A binder for this site on the ribosome maturation factor RimM, from a Bryobacteraceae bacterium, faces a mixed surface. Strands, loops and a short helix place greasy side chains beside acidic ones and exposed backbone groups. The problem is to cover the nonpolar parts without leaving polar groups short of partners. All structures and binding effects described here are computed, and none is measured.

Target sequence: MQRGSPQATGDEWVRVARLIRPWGRRGELVGLLLTSHPERFQTLREVVLVGGQAFPEGYRPAELERVWLNRDRYIFKFRGVDTIAAAEELRHAYVCVSEQERFPLPEGEYYITDLIGCQVIMRSTGEPLGRVVDFYEQADSGLLVVEEKGGQELLVPFREAICVEIDLANSRIVVDLPEGLRELNRE

Starting binder, the first lead: QSFNYTKEEKKLAKKIVRVGRKYFREIKRDGSAEGTETEKELRRLLRKQKNEAFIQQLASFFGLEKLL

This is the structural model for those sequences.
Amino acid sequence: MQRGSPQATGDEWVRVARLIRPWGRRGELVGLLLTSHPERFQTLREVVLVGGQAFPEGYRPAELERVWLNRDRYIFKFRGVDTIAAAEELRHAYVCVSEQERFPLPEGEYYITDLIGCQVIMRSTGEPLGRVVDFYEQADSGLLVVEEKGGQELLVPFREAICVEIDLANSRIVVDLPEGLRELNRE
Amino acid sequence: QSFNYTKEEKKLAKKIVRVGRKYFREIKRDGSAEGTETEKELRRLLRKQKNEAFIQQLASFFGLEKLL
Repeated sequence: MQRGSPQATGDEWVRVARLIRPWGRRGELVGLLLTSHPERFQTLREVVLVGGQAFPEGYRPAELERVWLNRDRYIFKFRGVDTIAAAEELRHAYVCVSEQERFPLPEGEYYITDLIGCQVIMRSTGEPLGRVVDFYEQADSGLLVVEEKGGQELLVPFREAICVEIDLANSRIVVDLPEGLRELNRE
Repeated sequence: QSFNYTKEEKKLAKKIVRVGRKYFREIKRDGSAEGTETEKELRRLLRKQKNEAFIQQLASFFGLEKLL
């Protein structure tokens, strides 16, 4: 009997990668890492795949055999996934580990899933800007997607010069934004 | 530091941000936007303005320096 319900997606699991598309012809897939420490995939074996093409509202346990870098793309190989058709079933799936089993991060590093839901506050005024709803990854870091009260989204760079305090215990991020760029950033 | 731009610079900046959002969404969806029409349009917009300080500041803020 499976432990979680079919609807326990994302609440009990930490997303560490997303499978984008098949690669090669032996069931490999291109994946986008959602962690800044790709070396941790070398010891990771048992994972849960959530929301794949063939199971958009479900999940499948899976065994990760190998993850490697091919040029600028990470390639994922799963046990028993050996054809292009089998890989296509996994398109769009998140590769997840349990919250209790996720890798500890060095100080100053964060899981994207821990940033989602944080309230973002302007340091200069104490004004709440909104809540983090998404993250766009970039080579060195990325952009927080902050949803304002009216539903508009701001892009906030996730860098030490901008995100001056990060308090995950209280789900708060304090930011130092140039006012002129904030206005250009809306809409 | 404050961003004091002319009316035309602000108009271009808003367009750059709009196309930039699409560019970032394509990267998230596909793993890359290299060689796409969105990337080409974003490069064209970033190279349209002659005020280099303005473009550098904008590109730095949104992490678009590679496209300059």

Substitutions are always in the binder, and the residues they contact belong to the target.

## Variant 1

Phe24Thr and Lys28Ala alter the binder's first helix. Phe24 rests on target Tyr136, Leu143 and Leu155, while Lys28 lies against Tyr136 and forms a salt bridge with Asp134. Computed binding drops sharply, and no reliable bound structure emerges. Shortening both side chains probably sacrifices nonpolar burial and charge pairing together.

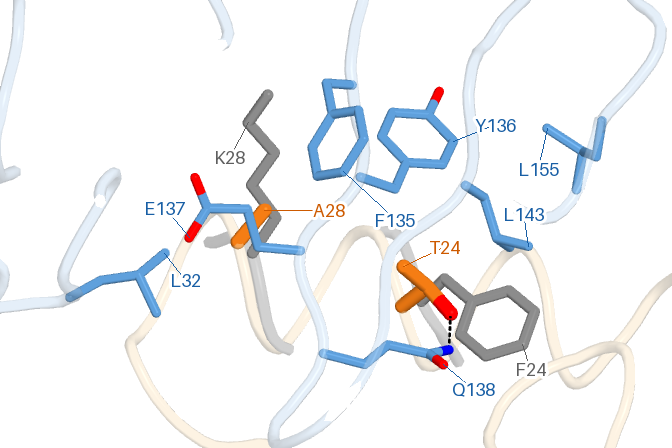
Phe24Thr and Lys28Ala near target Tyr136, Leu143 and Leu155, with old side chains gray, new ones orange and target residues blue. Only one of the repeated predictions is pictured each time, with dashes for its possible hydrogen bonds; the text follows the consensus of the predictions, so the two can differ.

## Variant 2

Tyr5Glu, Lys10Ile, Phe24Leu and Phe62Pro come together. Tyr5 has no steady partner, Lys10 touches target Leu184, and Phe24 covers the Tyr136 patch. Phe62 contacts Leu155 and Asn185, and its backbone hydrogen-bonds to Gln138. The set is predicted to diminish binding greatly, leaving the placement uncertain. Losing both rings may contribute, and proline could distort helix 3.

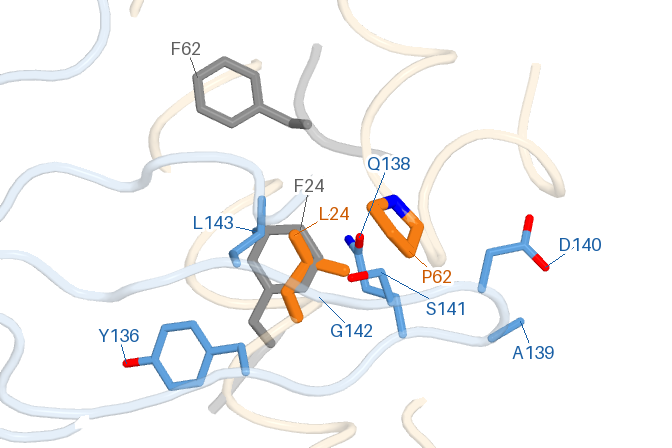
Phe62Pro and Phe24Leu, overlaid on the lead's pose, near target Tyr136, Gln138 and Leu143.

## Variant 3

This variant combines Phe3His, Lys14Trp, Phe61Pro and Phe62Tyr. Phe3 lies on target Pro178, Gly180 and Leu181, Lys14 on Leu184, and Phe62 on Leu155 and Asn185. Phe61 nestles among Pro157, Leu177, Pro178 and Leu181, its backbone bonded to Arg159. Computed binding goes far down, with no dependable complex. Proline at 61 is a plausible culprit, since it removes a large nonpolar group and strains a helix.

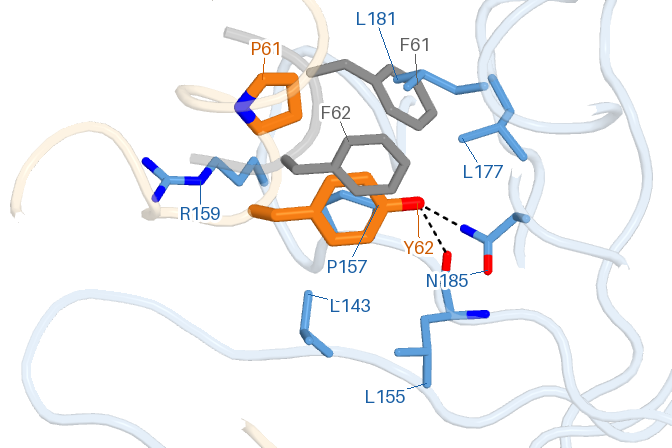
Phe62Tyr and Phe61Pro near target Leu155, Pro157 and Leu181.

## Variant 4

The substitutions are Phe3Trp, Lys14Arg, Ser60Ala and Lys66Arg. Phe3 and Lys14 touch the target's Pro178–Leu184 stretch, Ser60 bonds through its backbone to Arg159, and Lys66 has no lasting contact. Predicted binding is essentially unchanged, so the starting design remains the current lead. Trp3 meets Pro178 and Leu184, Arg14 adds a salt bridge to Glu183, and Ala60 keeps the backbone bond. Preserving each position's chemical role probably explains the tolerance.

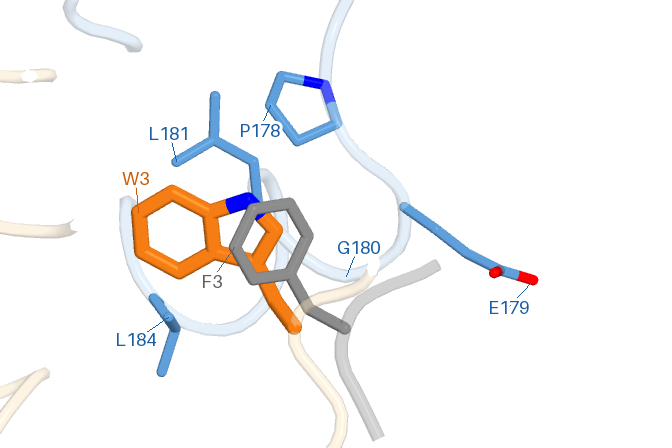
Phe3Trp beside target Pro178, Leu181 and Leu184.

## Variant 5

Lys10Trp replaces a contact with target Leu184, and Phe24Arg replaces the ring on Tyr136, Leu143 and Leu155. A large fall in computed binding follows, and the binder cannot be placed with confidence. Arginine's charge likely suits that nonpolar patch poorly, although the tryptophan may share responsibility.

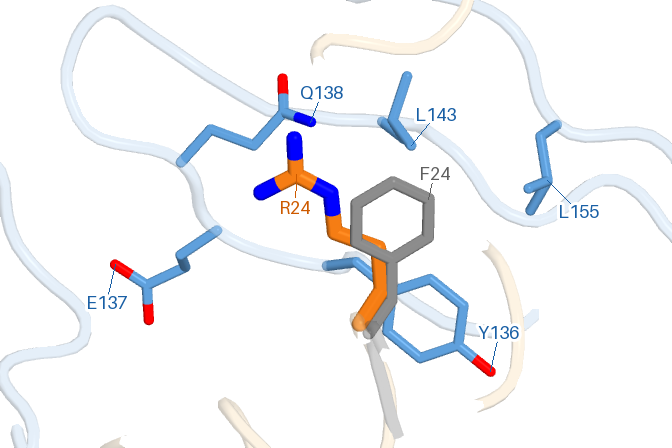
Phe24Arg, overlaid on the lead's pose, near target Tyr136, Leu143 and Leu155.

## Variant 6

Lys28Val changes the partner of target Asp134 and Tyr136, while Gly31Met changes a loop residue without steady contacts. The pair is predicted to diminish binding severely. Val28 only grazes Tyr136, and Met31 reaches target Leu32. Binder Phe24 trades Leu155 for Gln138, and Phe3 leaves Pro178. The new nonpolar contact apparently cannot repay the lost salt bridge and shifted packing.

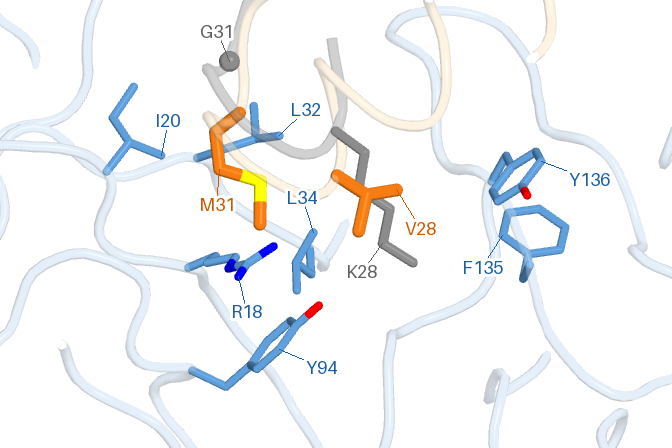
Lys28Val and Gly31Met near target Leu32, Phe135 and Tyr136.

## Variant 7

Phe24Leu and Lys28Pro alter the two residues lying against target Tyr136, including Asp134's charged partner. Computed binding falls steeply, and no trustworthy arrangement is found. Leucine offers less surface than phenylalanine, while proline removes the charge and may disrupt the helix. Either could matter.

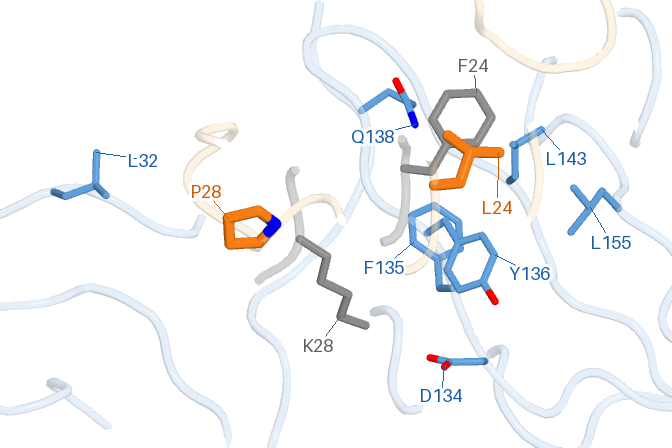
Phe24Leu and Lys28Pro near target Asp134, Tyr136 and Leu155.

## Variant 8

Lys14Phe and Arg21Asn accompany Asp30Gln and Lys66Leu, both at positions without regular target contact. Lys14 touches target Leu184. Arg21 lies along Leu155 and hydrogen-bonds to Asn185 and the backbones of Glu153 and Asn185. Predicted binding is much weaker, and the binding geometry is unresolved. Asparagine is probably too short to link these partners, but its effect is not isolated.

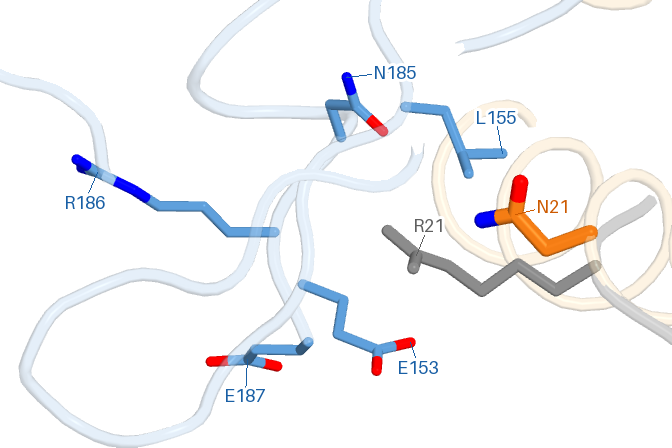
Arg21Asn, overlaid on the lead's pose, near target Glu153, Leu155 and Asn185.

## Variant 9

Phe3Tyr, Ala13Val, Ser32Met and Phe61Trp each enlarge a side chain. Phe3 and Phe61 share target Pro178 and Leu181, Ala13 touches Leu184, and Ser32 has no steady partner. Computed binding goes down heavily. Tyr3 merely brushes Glu179, Val13 retains Leu184, and Met32 skims the target's Arg21. Trp61 keeps Pro178 and Leu181 but loses Pro157, Leu177 and the Arg159 bond, suggesting that it is too bulky to seat properly.

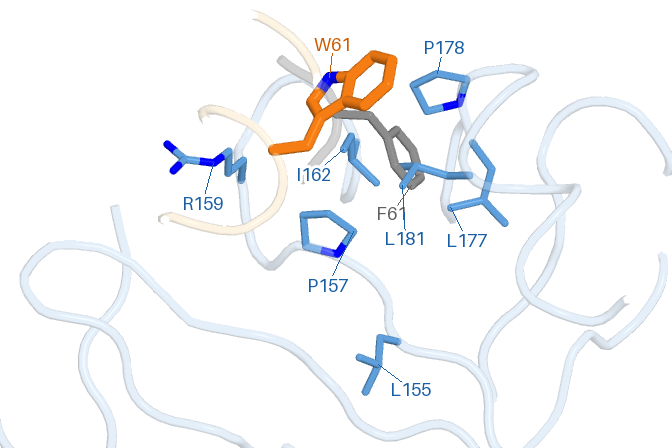
Phe61Trp among target Pro157, Arg159, Pro178 and Leu181.

## Variant 10

Asn4Leu and Lys66His change loop residues, neither of which steadily touches the target. The pair is predicted to boost binding, and this variant becomes the current lead. Neither new side chain makes a stable contact. However, binder Tyr5 now rests on target Gly180 and bonds to its backbone, Lys10 moves from Leu184 to Glu183, and Phe62 releases Asn185. The benefit may be indirect, through a repositioned N-terminal loop.

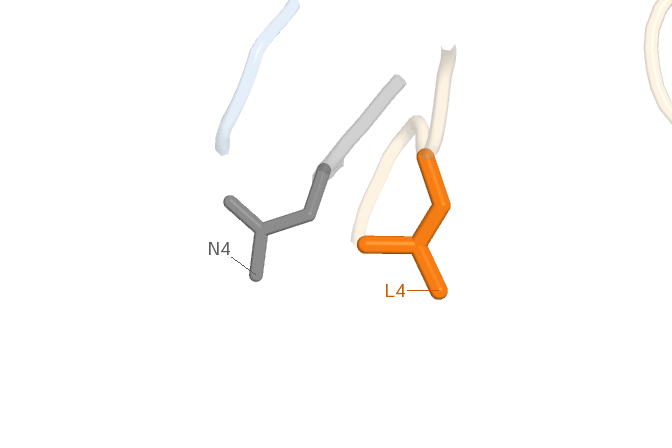
Asn4Leu, with no target residue near enough to be drawn.

## Variant 11

Phe3Thr, Phe24Gln, Lys28Asn and Phe62Leu all alter interface residues. In the current lead, Phe3 lies on target Pro178 and Gly180, Phe24 on the Tyr136 patch, and Phe62 on Leu155 and Leu181. Lys28 pairs with Asp134 and bonds to the Phe135 backbone. Computed binding plunges, and no convincing complex forms. Removing these rings and the charge probably weakens several regions at once.

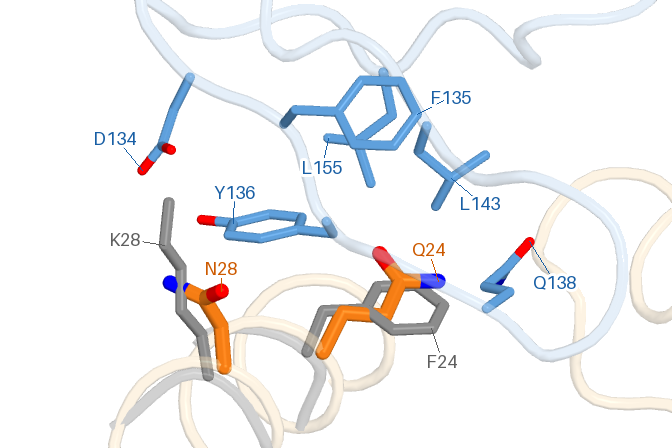
Lys28Asn and Phe24Gln, overlaid on the lead's pose, near target Asp134, Tyr136 and Leu155.

## Variant 12

Tyr5Leu joins Lys7Pro, Glu9Gln and Ala53Asn. Only Tyr5 has steady contacts, lying on target Gly180 and Leu184 and bonding to the Gly180 backbone. Computed binding goes up, making this the current lead. Leu5 keeps only Leu184, binder Leu4 gains Glu179, and the other new residues stay clear of the target. The contacts do not readily explain the gain. Proline may steady the start of helix 1, and Glu9Gln may ease repulsion from this acidic site.

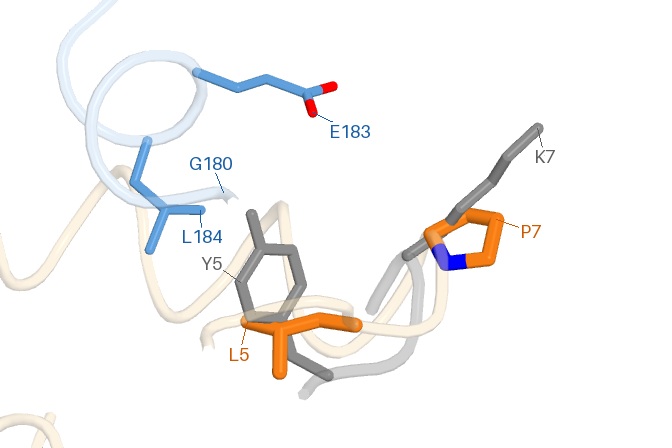
Tyr5Leu and Lys7Pro near target Gly180, Glu183 and Leu184.

## Variant 13

Here the substitutions are Leu4Met, Lys10Ile, Arg21Met and Lys28Asn. Leu4 touches target Glu179, Lys10 and Lys28 form salt bridges with Glu183 and Asp134 respectively, and Arg21 bonds to Asn185. Together they are predicted to diminish binding drastically. Met4 loses contact, Ile10 scarcely reaches Leu184, Met21 lies on Glu153 and Leu155, and Asn28 keeps only Tyr136. Binder Phe3 also leaves Pro178–Gly180. The remaining packing seems unable to replace the polar links.

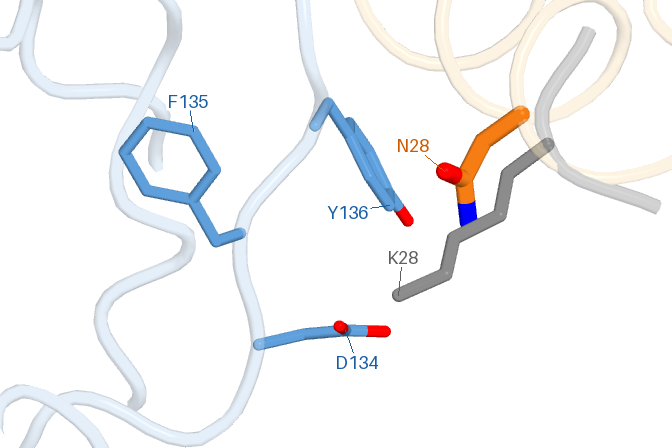
Lys28Asn beside target Asp134, Phe135 and Tyr136.

## Variant 14

Leu5Ile and Lys14Phe change two neighbors of target Leu184, with Lys14 also touching Glu183. Computed binding goes down, so the current lead stands. Ile5 hardly meets Leu184, while Phe14 contacts Leu184 and Glu187. Binder Arg21 gains bonds to the target backbone, but Phe3, Leu4 and Phe62 lose Pro178, Glu179 and Leu181 respectively. Looser packing and the loss of positive charge near Glu183 may both count.

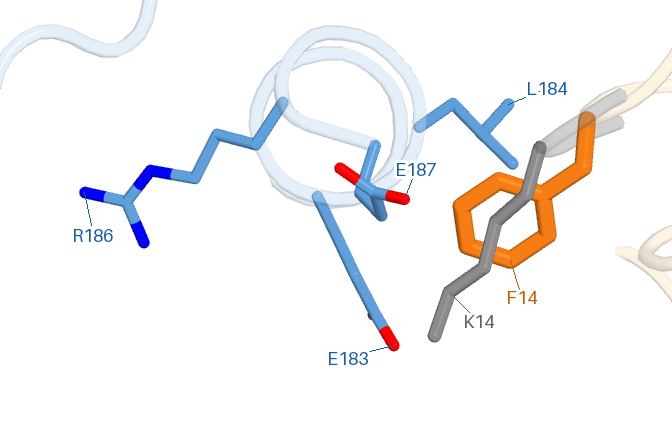
Lys14Phe near target Glu183, Leu184 and Glu187.

## Variant 15

Ala13Arg changes a small residue against target Leu184. Phe61Gln changes the ring now surrounded by Pro157, Ile162, Pro178 and Leu181. Predicted binding suffers badly, with no credible docked structure. Arginine may crowd the helix contact, and glutamine would put a polar amide in a greasy pocket.

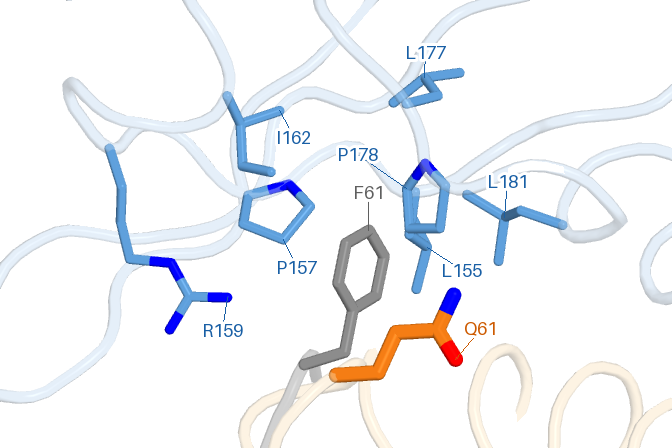
Phe61Gln, overlaid on the lead's pose, among target Pro157, Ile162 and Leu181.

## Variant 16

Leu4His, Ser60Ile, Phe61Leu and Phe62Tyr are combined. Leu4 touches target Glu179, Ser60 and Phe61 bond through their backbones to Arg159, Phe61 fills the Pro157 pocket, and Phe62 covers Leu155 and Leu181. Computed binding holds about level, and the current lead is kept. His4 grazes Glu179, and Ile60 retains its bond. Leu61 stays in the pocket but loses Ile162 and Arg159. Tyr62 adds packing on Leu143 and Pro157 and hydrogen bonds to Asn185 and the Leu155 backbone, perhaps offsetting those losses.

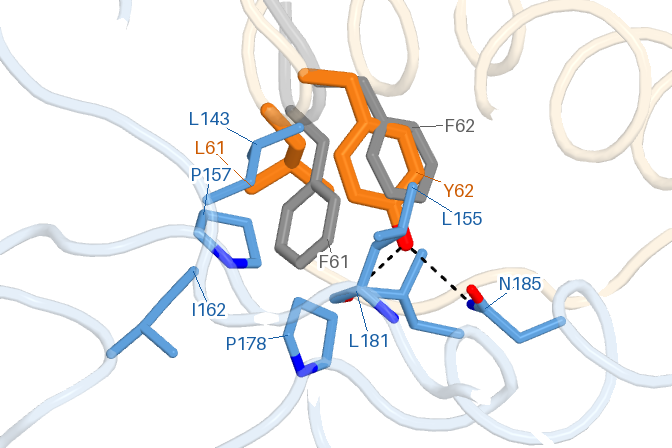
Phe62Tyr and Phe61Leu near target Leu155, Pro157, Leu181 and Asn185.

## What the target wants

Variant 12 is the best design overall, with a confidently modelled interface and stronger predicted binding than the start. It carries Asn4Leu, Tyr5Leu, Lys7Pro, Glu9Gln, Ala53Asn and Lys66His.

Final sequence: QSFLLTPEQKKLAKKIVRVGRKYFREIKRDGSAEGTETEKELRRLLRKQKNENFIQQLASFFGLEHLL

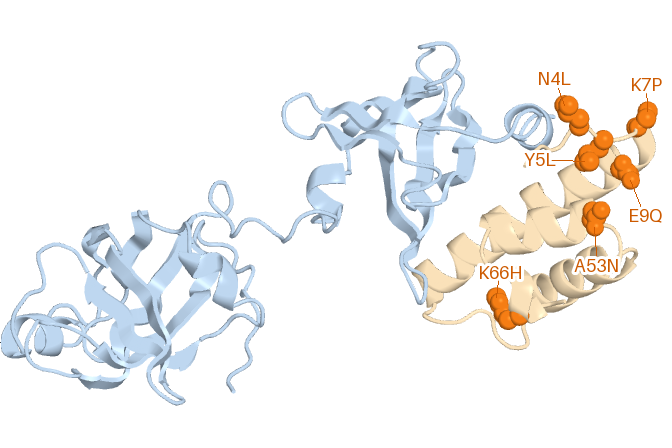
The final complex, with the target pale blue, the binder pale orange and side chains differing from the start as orange spheres.

Because substitutions always come in groups, individual preferences remain inferences. The predictions favor phenylalanine at binder position 24 over target Tyr136, Leu143 and Leu155, and phenylalanine at 61 in the Pro157 pocket, where leucine is tolerated alongside Tyr62. They favor phenylalanine or tyrosine at 62 and a nonpolar ring at 3, near target Pro178.

Around this core, they favor long, positive side chains: binder Lys28 for target Asp134, Arg21 for Asn185, and Lys10 with lysine or arginine at 14 near Glu183. Position 13 appears best kept small, while position 60, which binds through its backbone, accepts varied side chains.

The predicted gains come from changes in and near the N-terminal loop and at positions away from the interface. The models argue against polar replacements for the core rings, tryptophan at 61, proline at 28, 61 or 62, and removing the positive charges that face this acidic surface.